Shaping a nanobody against a bacterial sigma factor

The target is a sigma factor from Microbacteriaceae, possibly a single domain of it: MLEGMVIDGLEIPDDGTTRVDRVGVLLGRIAEGDESAFARLYDLLSPRVFGLIVATVGDRAQSERVLQDVFLEVWRAAARFAPAGERGRPWVLAIAQRRAADAATA

The starting binder is a nanobody of 118 residues: QVQLVEYGGGSVQAGGYLRLSCVASGSTSLIIEMGWYRQAPGKERELVASITSFDTTNYADSVKGRFTISRDNAKNTVYLQMNSLKPEDTAVYYCAAIYLLSGRPDYWGQGTQVTVSS

Here is the predicted structure of the unmutated complex.
Amino acid sequence: MLEGMVIDGLEIPDDGTTRVDRVGVLLGRIAEGDESAFARLYDLLSPRVFGLIVATVGDRAQSERVLQDVFLEVWRAAARFAPAGERGRPWVLAIAQRRAADAATA
Amino acid sequence: QVQLVEYGGGSVQAGGYLRLSCVASGSTSLIIEMGWYRQAPGKERELVASITSFDTTNYADSVKGRFTISRDNAKNTVYLQMNSLKPEDTAVYYCAAIYLLSGRPDYWGQGTQVTVSS
Repeated sequence: MLEGMVIDGLEIPDDGTTRVDRVGVLLGRIAEGDESAFARLYDLLSPRVFGLIVATVGDRAQSERVLQDVFLEVWRAAARFAPAGERGRPWVLAIAQRRAADAATA
Repeated sequence: QVQLVEYGGGSVQAGGYLRLSCVASGSTSLIIEMGWYRQAPGKERELVASITSFDTTNYADSVKGRFTISRDNAKNTVYLQMNSLKPEDTAVYYCAAIYLLSGRPDYWGQGTQVTVSS
């Protein structure tokens, strides 16, 4: 068994063009109610997502409310993520972009 | 899964100052806001000050201009600088943390006594 082989960025010598969809894996676990996977996803993406929201919305307090709404939607909608046709990071960022745009025009 | 420990309570004379700290440990990733509540004998616990993980602050009207909340991300620590203390600030001060999925304080410290004498 190749116990030490980790796709997650430690050793991928032959596949520089195909990467494990770490966010997609977390979304699959989140779809099954895994709160630890949700916490890891939040930690991984929330700074990037917040920056995108602030750039669109401007107001800091409103941006924090939008950030919470984004991740609550991720929690609720993870079961609809389709890994065969989508990758996890773009899927989350699309939710963030849509909610930030909606908040900016409201 | 989250433990909160308060430090810095004690006794001071009116007009004095104290600095409280609260150290969070454990599974802290989904904590979106931390804050200080206080409870005087026979009264309900009330919000004093809070700070979000993006540094937005909120203060009770009774402490505005006198108390300052801040945080240190690297140490998972929140501070309350209390200036111009009054006897009515006498209370047990509790650190609290708000968890994303619950939307309410889920974790509380043991509390630290602050006593302000005339």

The site is a helical surface where aromatic target residues such as Phe38, Tyr42 and Phe50 lie near the acidic Glu35 and Glu64. The binder meets it with all three variable loops, CDR1, CDR2 and CDR3. Numbering runs sequentially along each chain and follows no antibody scheme. Every structure and outcome here is a computed prediction, untested by experiment. Each candidate is built from and compared with the reference, meaning the best design so far.

The first candidate is L100F, in CDR3, where the binder's Leu100 rests against the target's Phe38, Tyr42 and Gln68. It ranks worse, and its position on the target becomes uncertain. Phenylalanine is also hydrophobic, so the likely problem is fitting a larger, rigid ring.

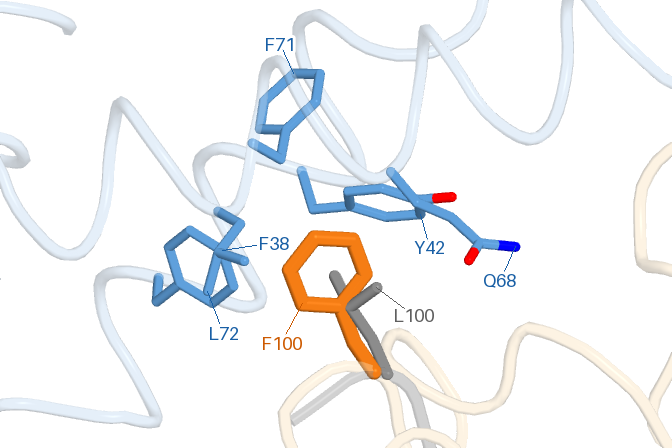
L100F is shown with the old side chain in gray, the new one in orange, and target residues including Phe38, Tyr42 and Gln68 in blue. The close-ups each come from a single predicted structure, whose polar contacts are dashed; the discussion ignores those that don't recur across predictions.

L101E changes the neighboring leucine, which lies against the target's Glu35, Phe38 and Trp75. Predicted affinity is far lower, with no reliable binding arrangement. Glutamate would bring a negative charge to an aromatic patch beside an acid, probably an unfavorable setting for it.

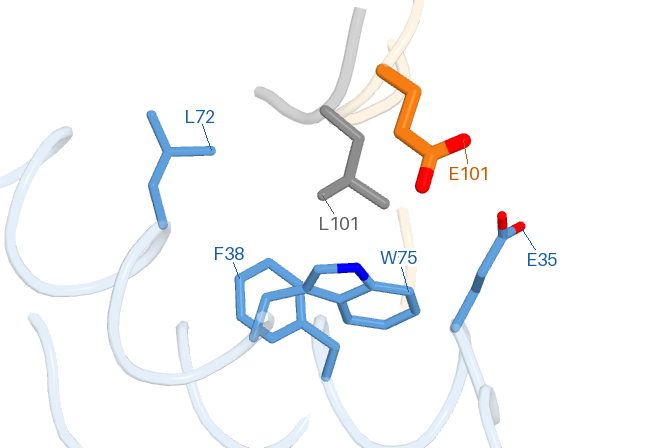
L101E is shown with the target's Glu35, Phe38 and Trp75.

L101Y puts a ring in place of that leucine, facing the same residues. This candidate ranks far worse and cannot be placed with confidence. Since tyrosine is uncharged, the spot seems sensitive to size or shape as well as charge.

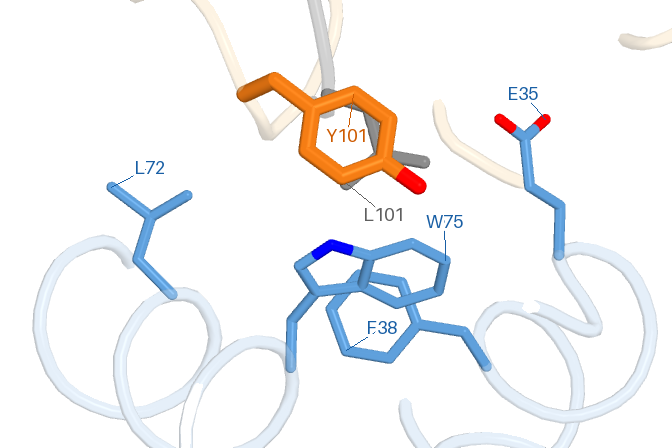
L101Y is shown beside the target's Glu35, Phe38 and Trp75.

In CDR2, T52S alters a threonine that both touches and hydrogen bonds to the target's Glu64. The candidate ranks better and becomes the reference. Serine keeps the hydrogen bond without the packing, and the binder's Tyr99 gains a hydrogen bond to the target's Glu35. Removing threonine's methyl branch may let the binder settle more comfortably.

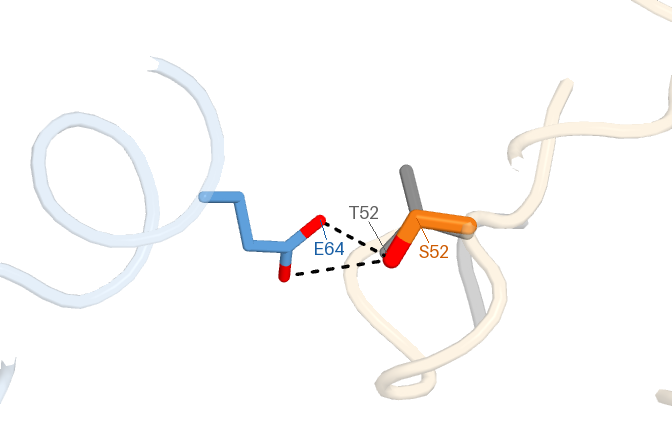
T52S is shown with the target's Glu64.

S52Y then replaces the serine bonded to Glu64 with a much larger residue. Predicted affinity is higher, so this is the new reference. Tyr52 leans on Glu64 without hydrogen bonding to it. The binder's Ser53 now bonds to the target's Tyr42, while its Phe54 adds contact with Pro47 and a backbone hydrogen bond to Glu64. The benefit may come from reseating the loop as a whole.

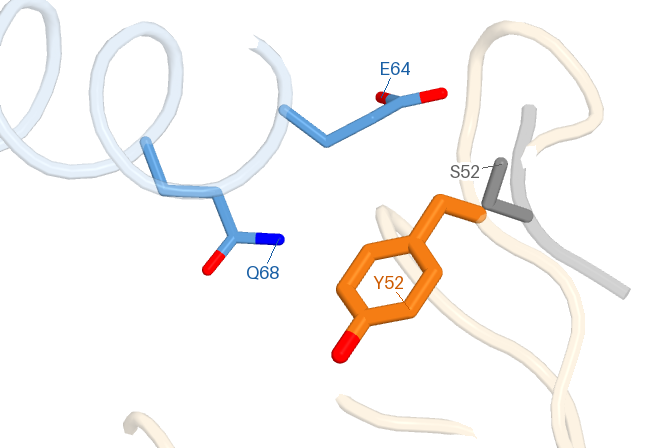
S52Y is shown with the target's Glu64 and Gln68.

S29G removes the CDR1 hydroxyl that hydrogen bonds to the target's Asp43. The ranking is about the same, and the reference stays. Glycine only grazes the target's Ala39 and Tyr42, and the binder's Leu30 loses contact with Tyr42. The bond to Asp43 apparently contributes little, as is common when water can take a partner's place.

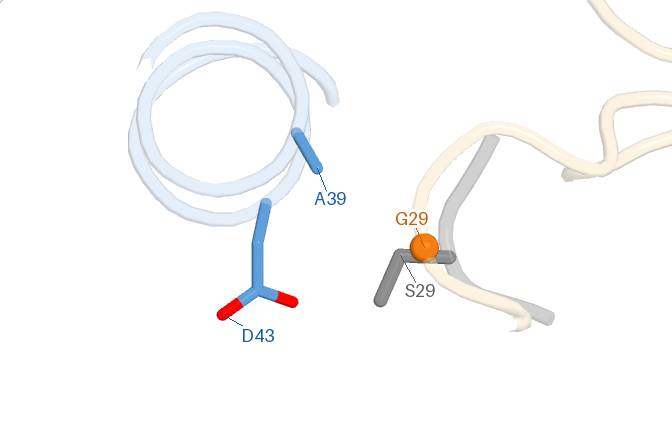
S29G is shown near the target's Ala39 and Asp43.

F54W enlarges a CDR2 ring that nestles among the target's Ser46, Pro47, Phe50, Glu64 and Leu67, its backbone bonded to Arg60 and Glu64. The candidate ranks far worse, with no dependable placement. In the loop as it stands, there may be too little room for tryptophan.

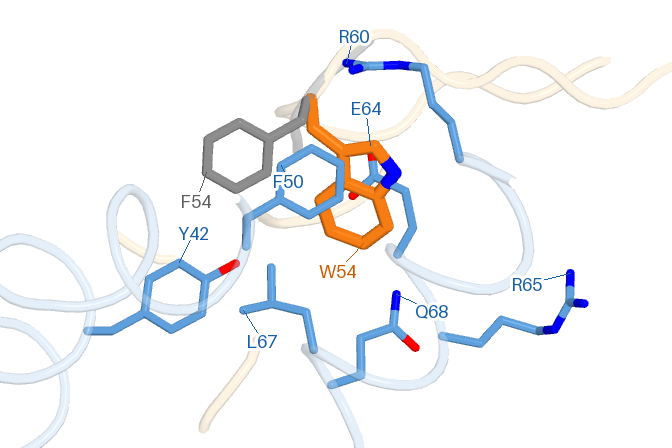
F54W is overlaid on the earlier pose, with target residues including Phe50, Arg60, Glu64 and Leu67.

L101D returns to the leucine that contacts the target's Glu35, Phe38 and Trp75. Predicted affinity is far lower, and the complex is poorly defined. Like glutamate, aspartate probably sacrifices hydrophobic contact while putting like charges together.

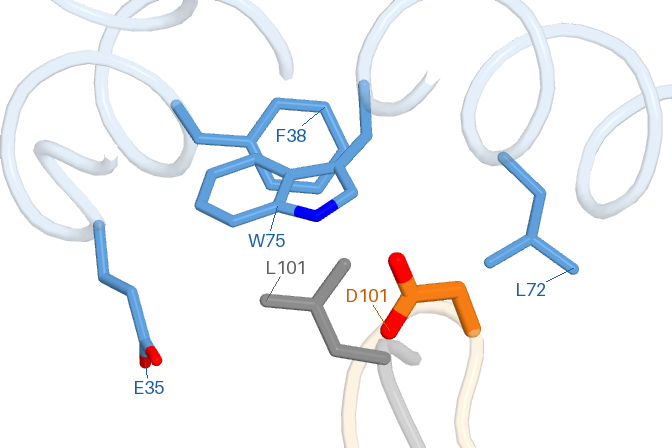
L101D is overlaid on the earlier pose, near the target's Glu35, Phe38 and Trp75.

Y99N replaces the CDR3 tyrosine that hydrogen bonds to the target's Glu35. Predicted affinity is essentially unchanged, so the mutation is not kept. Asn99, perhaps too short to reach, makes no lasting target contact, and the binder's Leu30 again parts from the target's Tyr42.

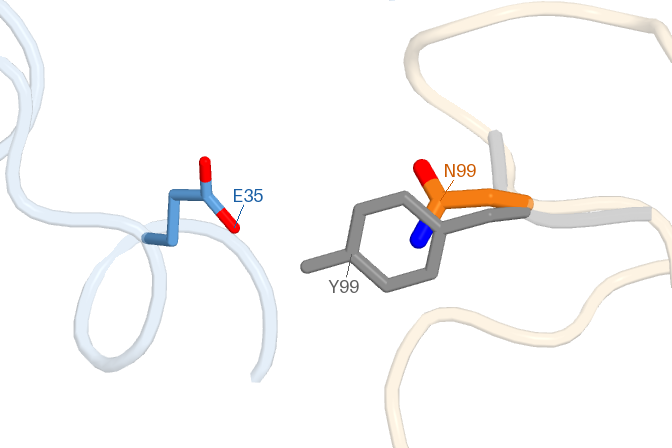
Y99N is shown with the target's Glu35.

Y99T swaps the same partner of Glu35 for threonine. It ranks level with the reference, which remains in place. Thr99 has no consistent contact either, and the Leu30 contact with Tyr42 is lost here too. Together these candidates suggest that the bond to Glu35 is dispensable.

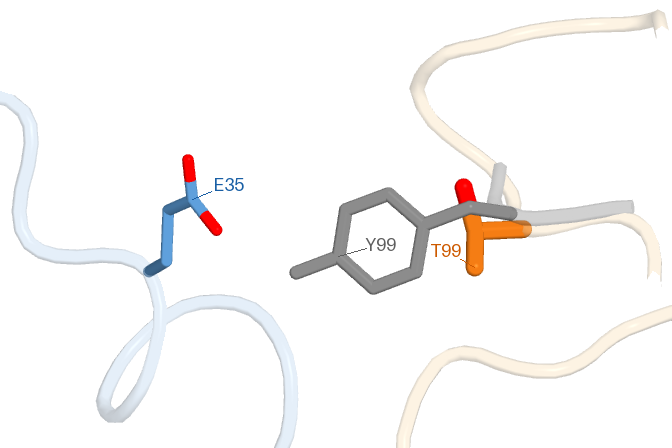
Y99T is shown beside the target's Glu35.

With Y52V, valine replaces the tyrosine lying on the target's Glu64. The result ranks far worse. Valine still touches Glu64, so the contacts do not explain the drop. One possibility is that branching close to the backbone, which valine shares with threonine, suits this position poorly.

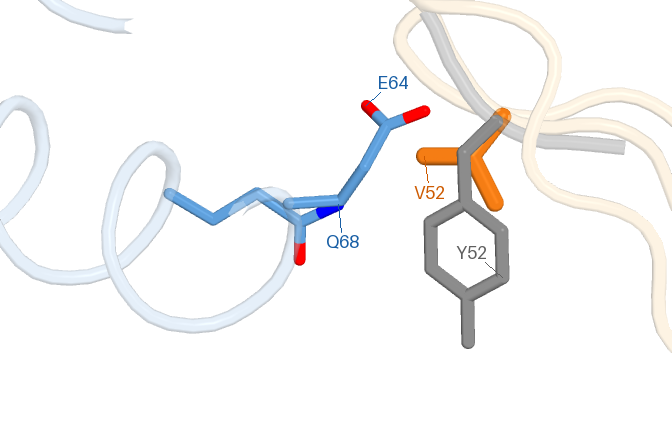
Y52V is shown with the target's Glu64 and Gln68.

Y52R+F54V+T56R changes three CDR2 residues: the tyrosine on the target's Glu64, the phenylalanine against Phe50 and Leu67, and a threonine that touches Ala61 and hydrogen bonds to Glu64. Predicted affinity is far lower, and no clear arrangement emerges. Arginines could in principle pair with Glu64, but their effect cannot be separated from the loss of the ring.

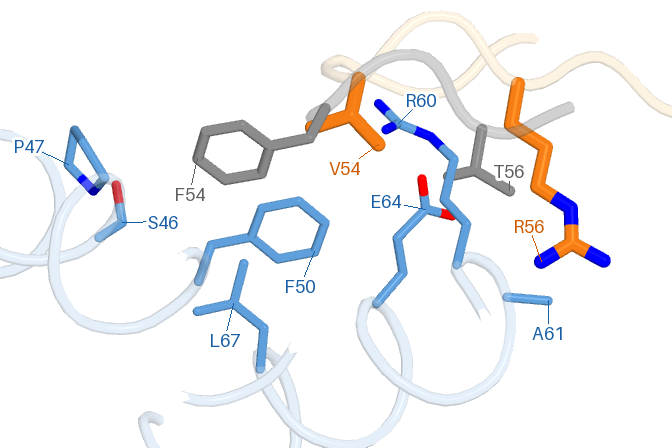
F54V and T56R are shown with target residues including Phe50, Arg60, Ala61 and Glu64.

F54V alone shrinks the side chain seated among the target's Pro47, Phe50 and Leu67. It ranks far worse, again without a trustworthy placement. Valine is probably too small to cover this patch. That loss could account for the preceding result, leaving the arginines unjudged.

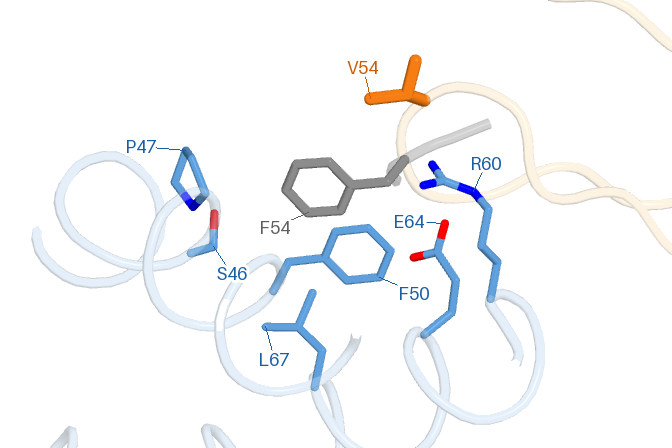
F54V is overlaid on the earlier pose, among target residues including Pro47, Phe50 and Leu67.

S29G+L30D+F54M alters the serine bonded to the target's Asp43, the CDR1 leucine covering Phe38, Ala39 and Tyr42, and the ring against Phe50. The candidate ranks far worse, and its orientation is unresolved. S29G was neutral alone, so suspicion falls on the charge at position 30, the flexible methionine at 54, or both.

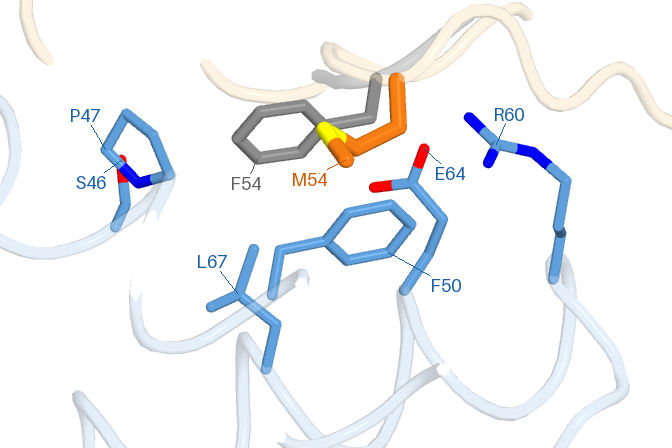
F54M is overlaid on the earlier pose, with target residues including Phe50, Glu64 and Leu67.

L30H+T56Q+L101K spans all three loops, replacing both leucines that flank the target's Phe38 and the threonine bonded to Glu64. Predicted affinity is far lower, with no convincing complex. Trading the leucines for polar residues plausibly strips away hydrophobic contact, though no single mutation can be blamed.

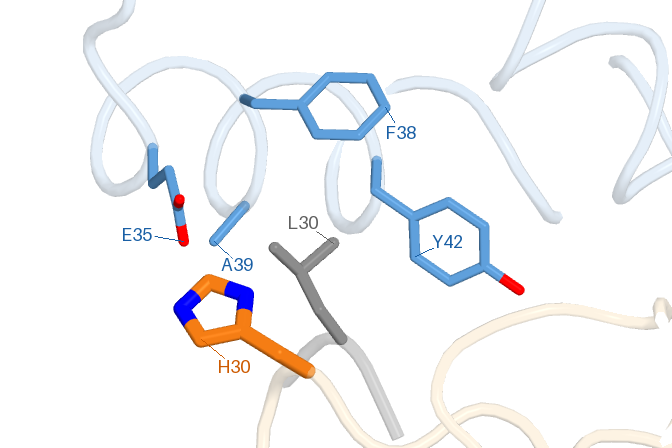
L30H is overlaid on the earlier pose, beside the target's Glu35, Phe38, Ala39 and Tyr42.

Y52S+F54W+I98T changes the tyrosine on the target's Glu64, the ring against Phe50 and Leu67, and a CDR3 isoleucine with no stable target contact. It ranks better and takes over as the reference. Ser52 hydrogen bonds to Glu64, while Trp54 meets Ser46, Phe50, Glu64 and Leu67 and keeps the backbone bond to Arg60. Thr98 stays out of contact. The binder's Ser53 loses its bond to Tyr42, and its Thr56 stops packing against Ala61 and Glu64. Tryptophan ranked far worse beside Tyr52, so the smaller serine may make room for it, although a contribution from I98T cannot be excluded.

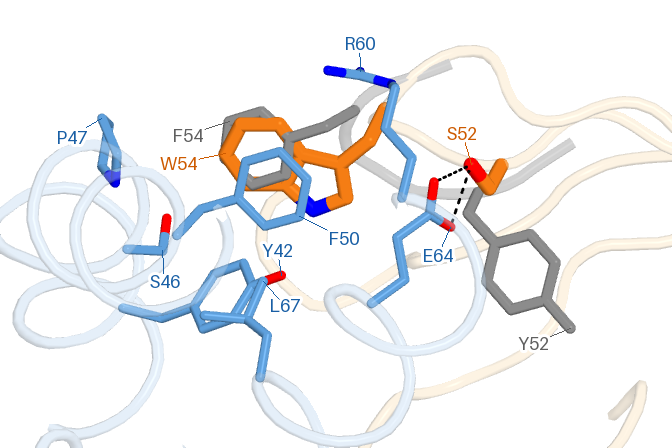
F54W and Y52S are shown with target residues including Ser46, Phe50, Glu64 and Leu67.

S102T adds a methyl group to a CDR3 serine that makes no persistent target contact. Predicted affinity is higher, and the mutation is kept. Thr102 does not engage the target either, but the binder's Leu100 shifts its packing from the target's Gln68 to Phe71. The effect is probably indirect, through the shape of the loop.

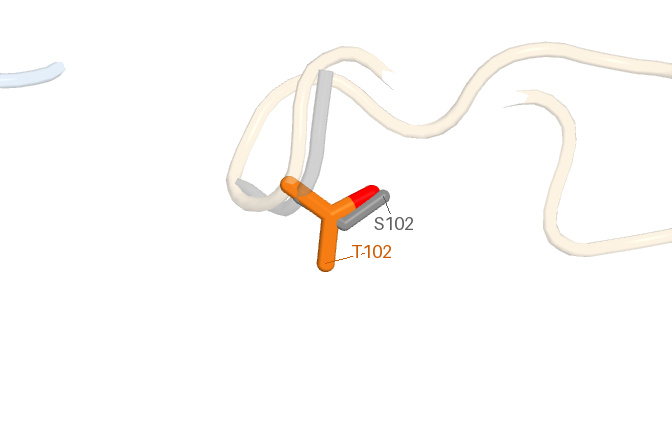
S102T is shown with no target residue near enough to be drawn.

This last reference is the best design overall. It carries T52S+F54W+I98T+S102T, ranks far better than the start and has a confidently predicted interface. Its sequence is: QVQLVEYGGGSVQAGGYLRLSCVASGSTSLIIEMGWYRQAPGKERELVASISSWDTTNYADSVKGRFTISRDNAKNTVYLQMNSLKPEDTAVYYCAATYLLTGRPDYWGQGTQVTVSS

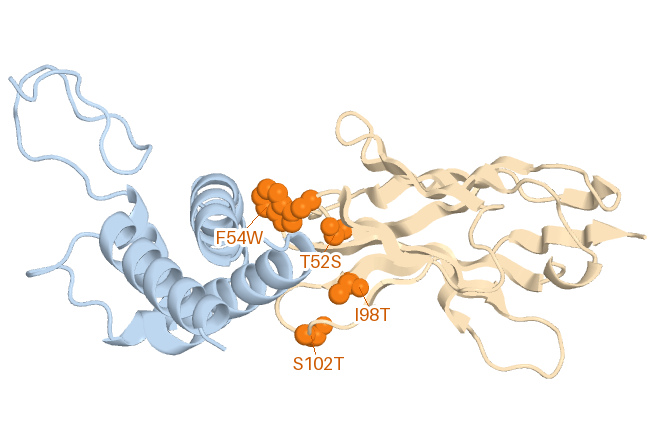
The final complex is shown with the target in pale blue, the binder in pale orange, and side chains that differ from the start as orange spheres.

The predictions favor a binder that covers two hydrophobic patches with well-fitted side chains. On one, the binder's Leu100 and Leu101 lie across the target's Phe38, Tyr42, Phe71, Leu72 and Trp75. Leucine is preferred to the rings tried at both positions, and acids at 101 are to be avoided. The binder's Leu30 adjoins them and is best left hydrophobic, although it was never changed alone.

On the other patch, the target's Phe50 and Leu67 call for an aromatic residue at binder position 54, chosen together with position 52. Phenylalanine works with Tyr52, and tryptophan works with Ser52 in a design that also carries Thr98. Valine at either position and the pairing of Tyr52 with Trp54 are disfavored. In the best design, the binder's Ser52 and Thr56 offer hydroxyls to the target's Glu64, and threonine at 102 appears to support CDR3 indirectly. The hydrogen bonds from binder positions 29 and 99 can each be given up at little predicted cost.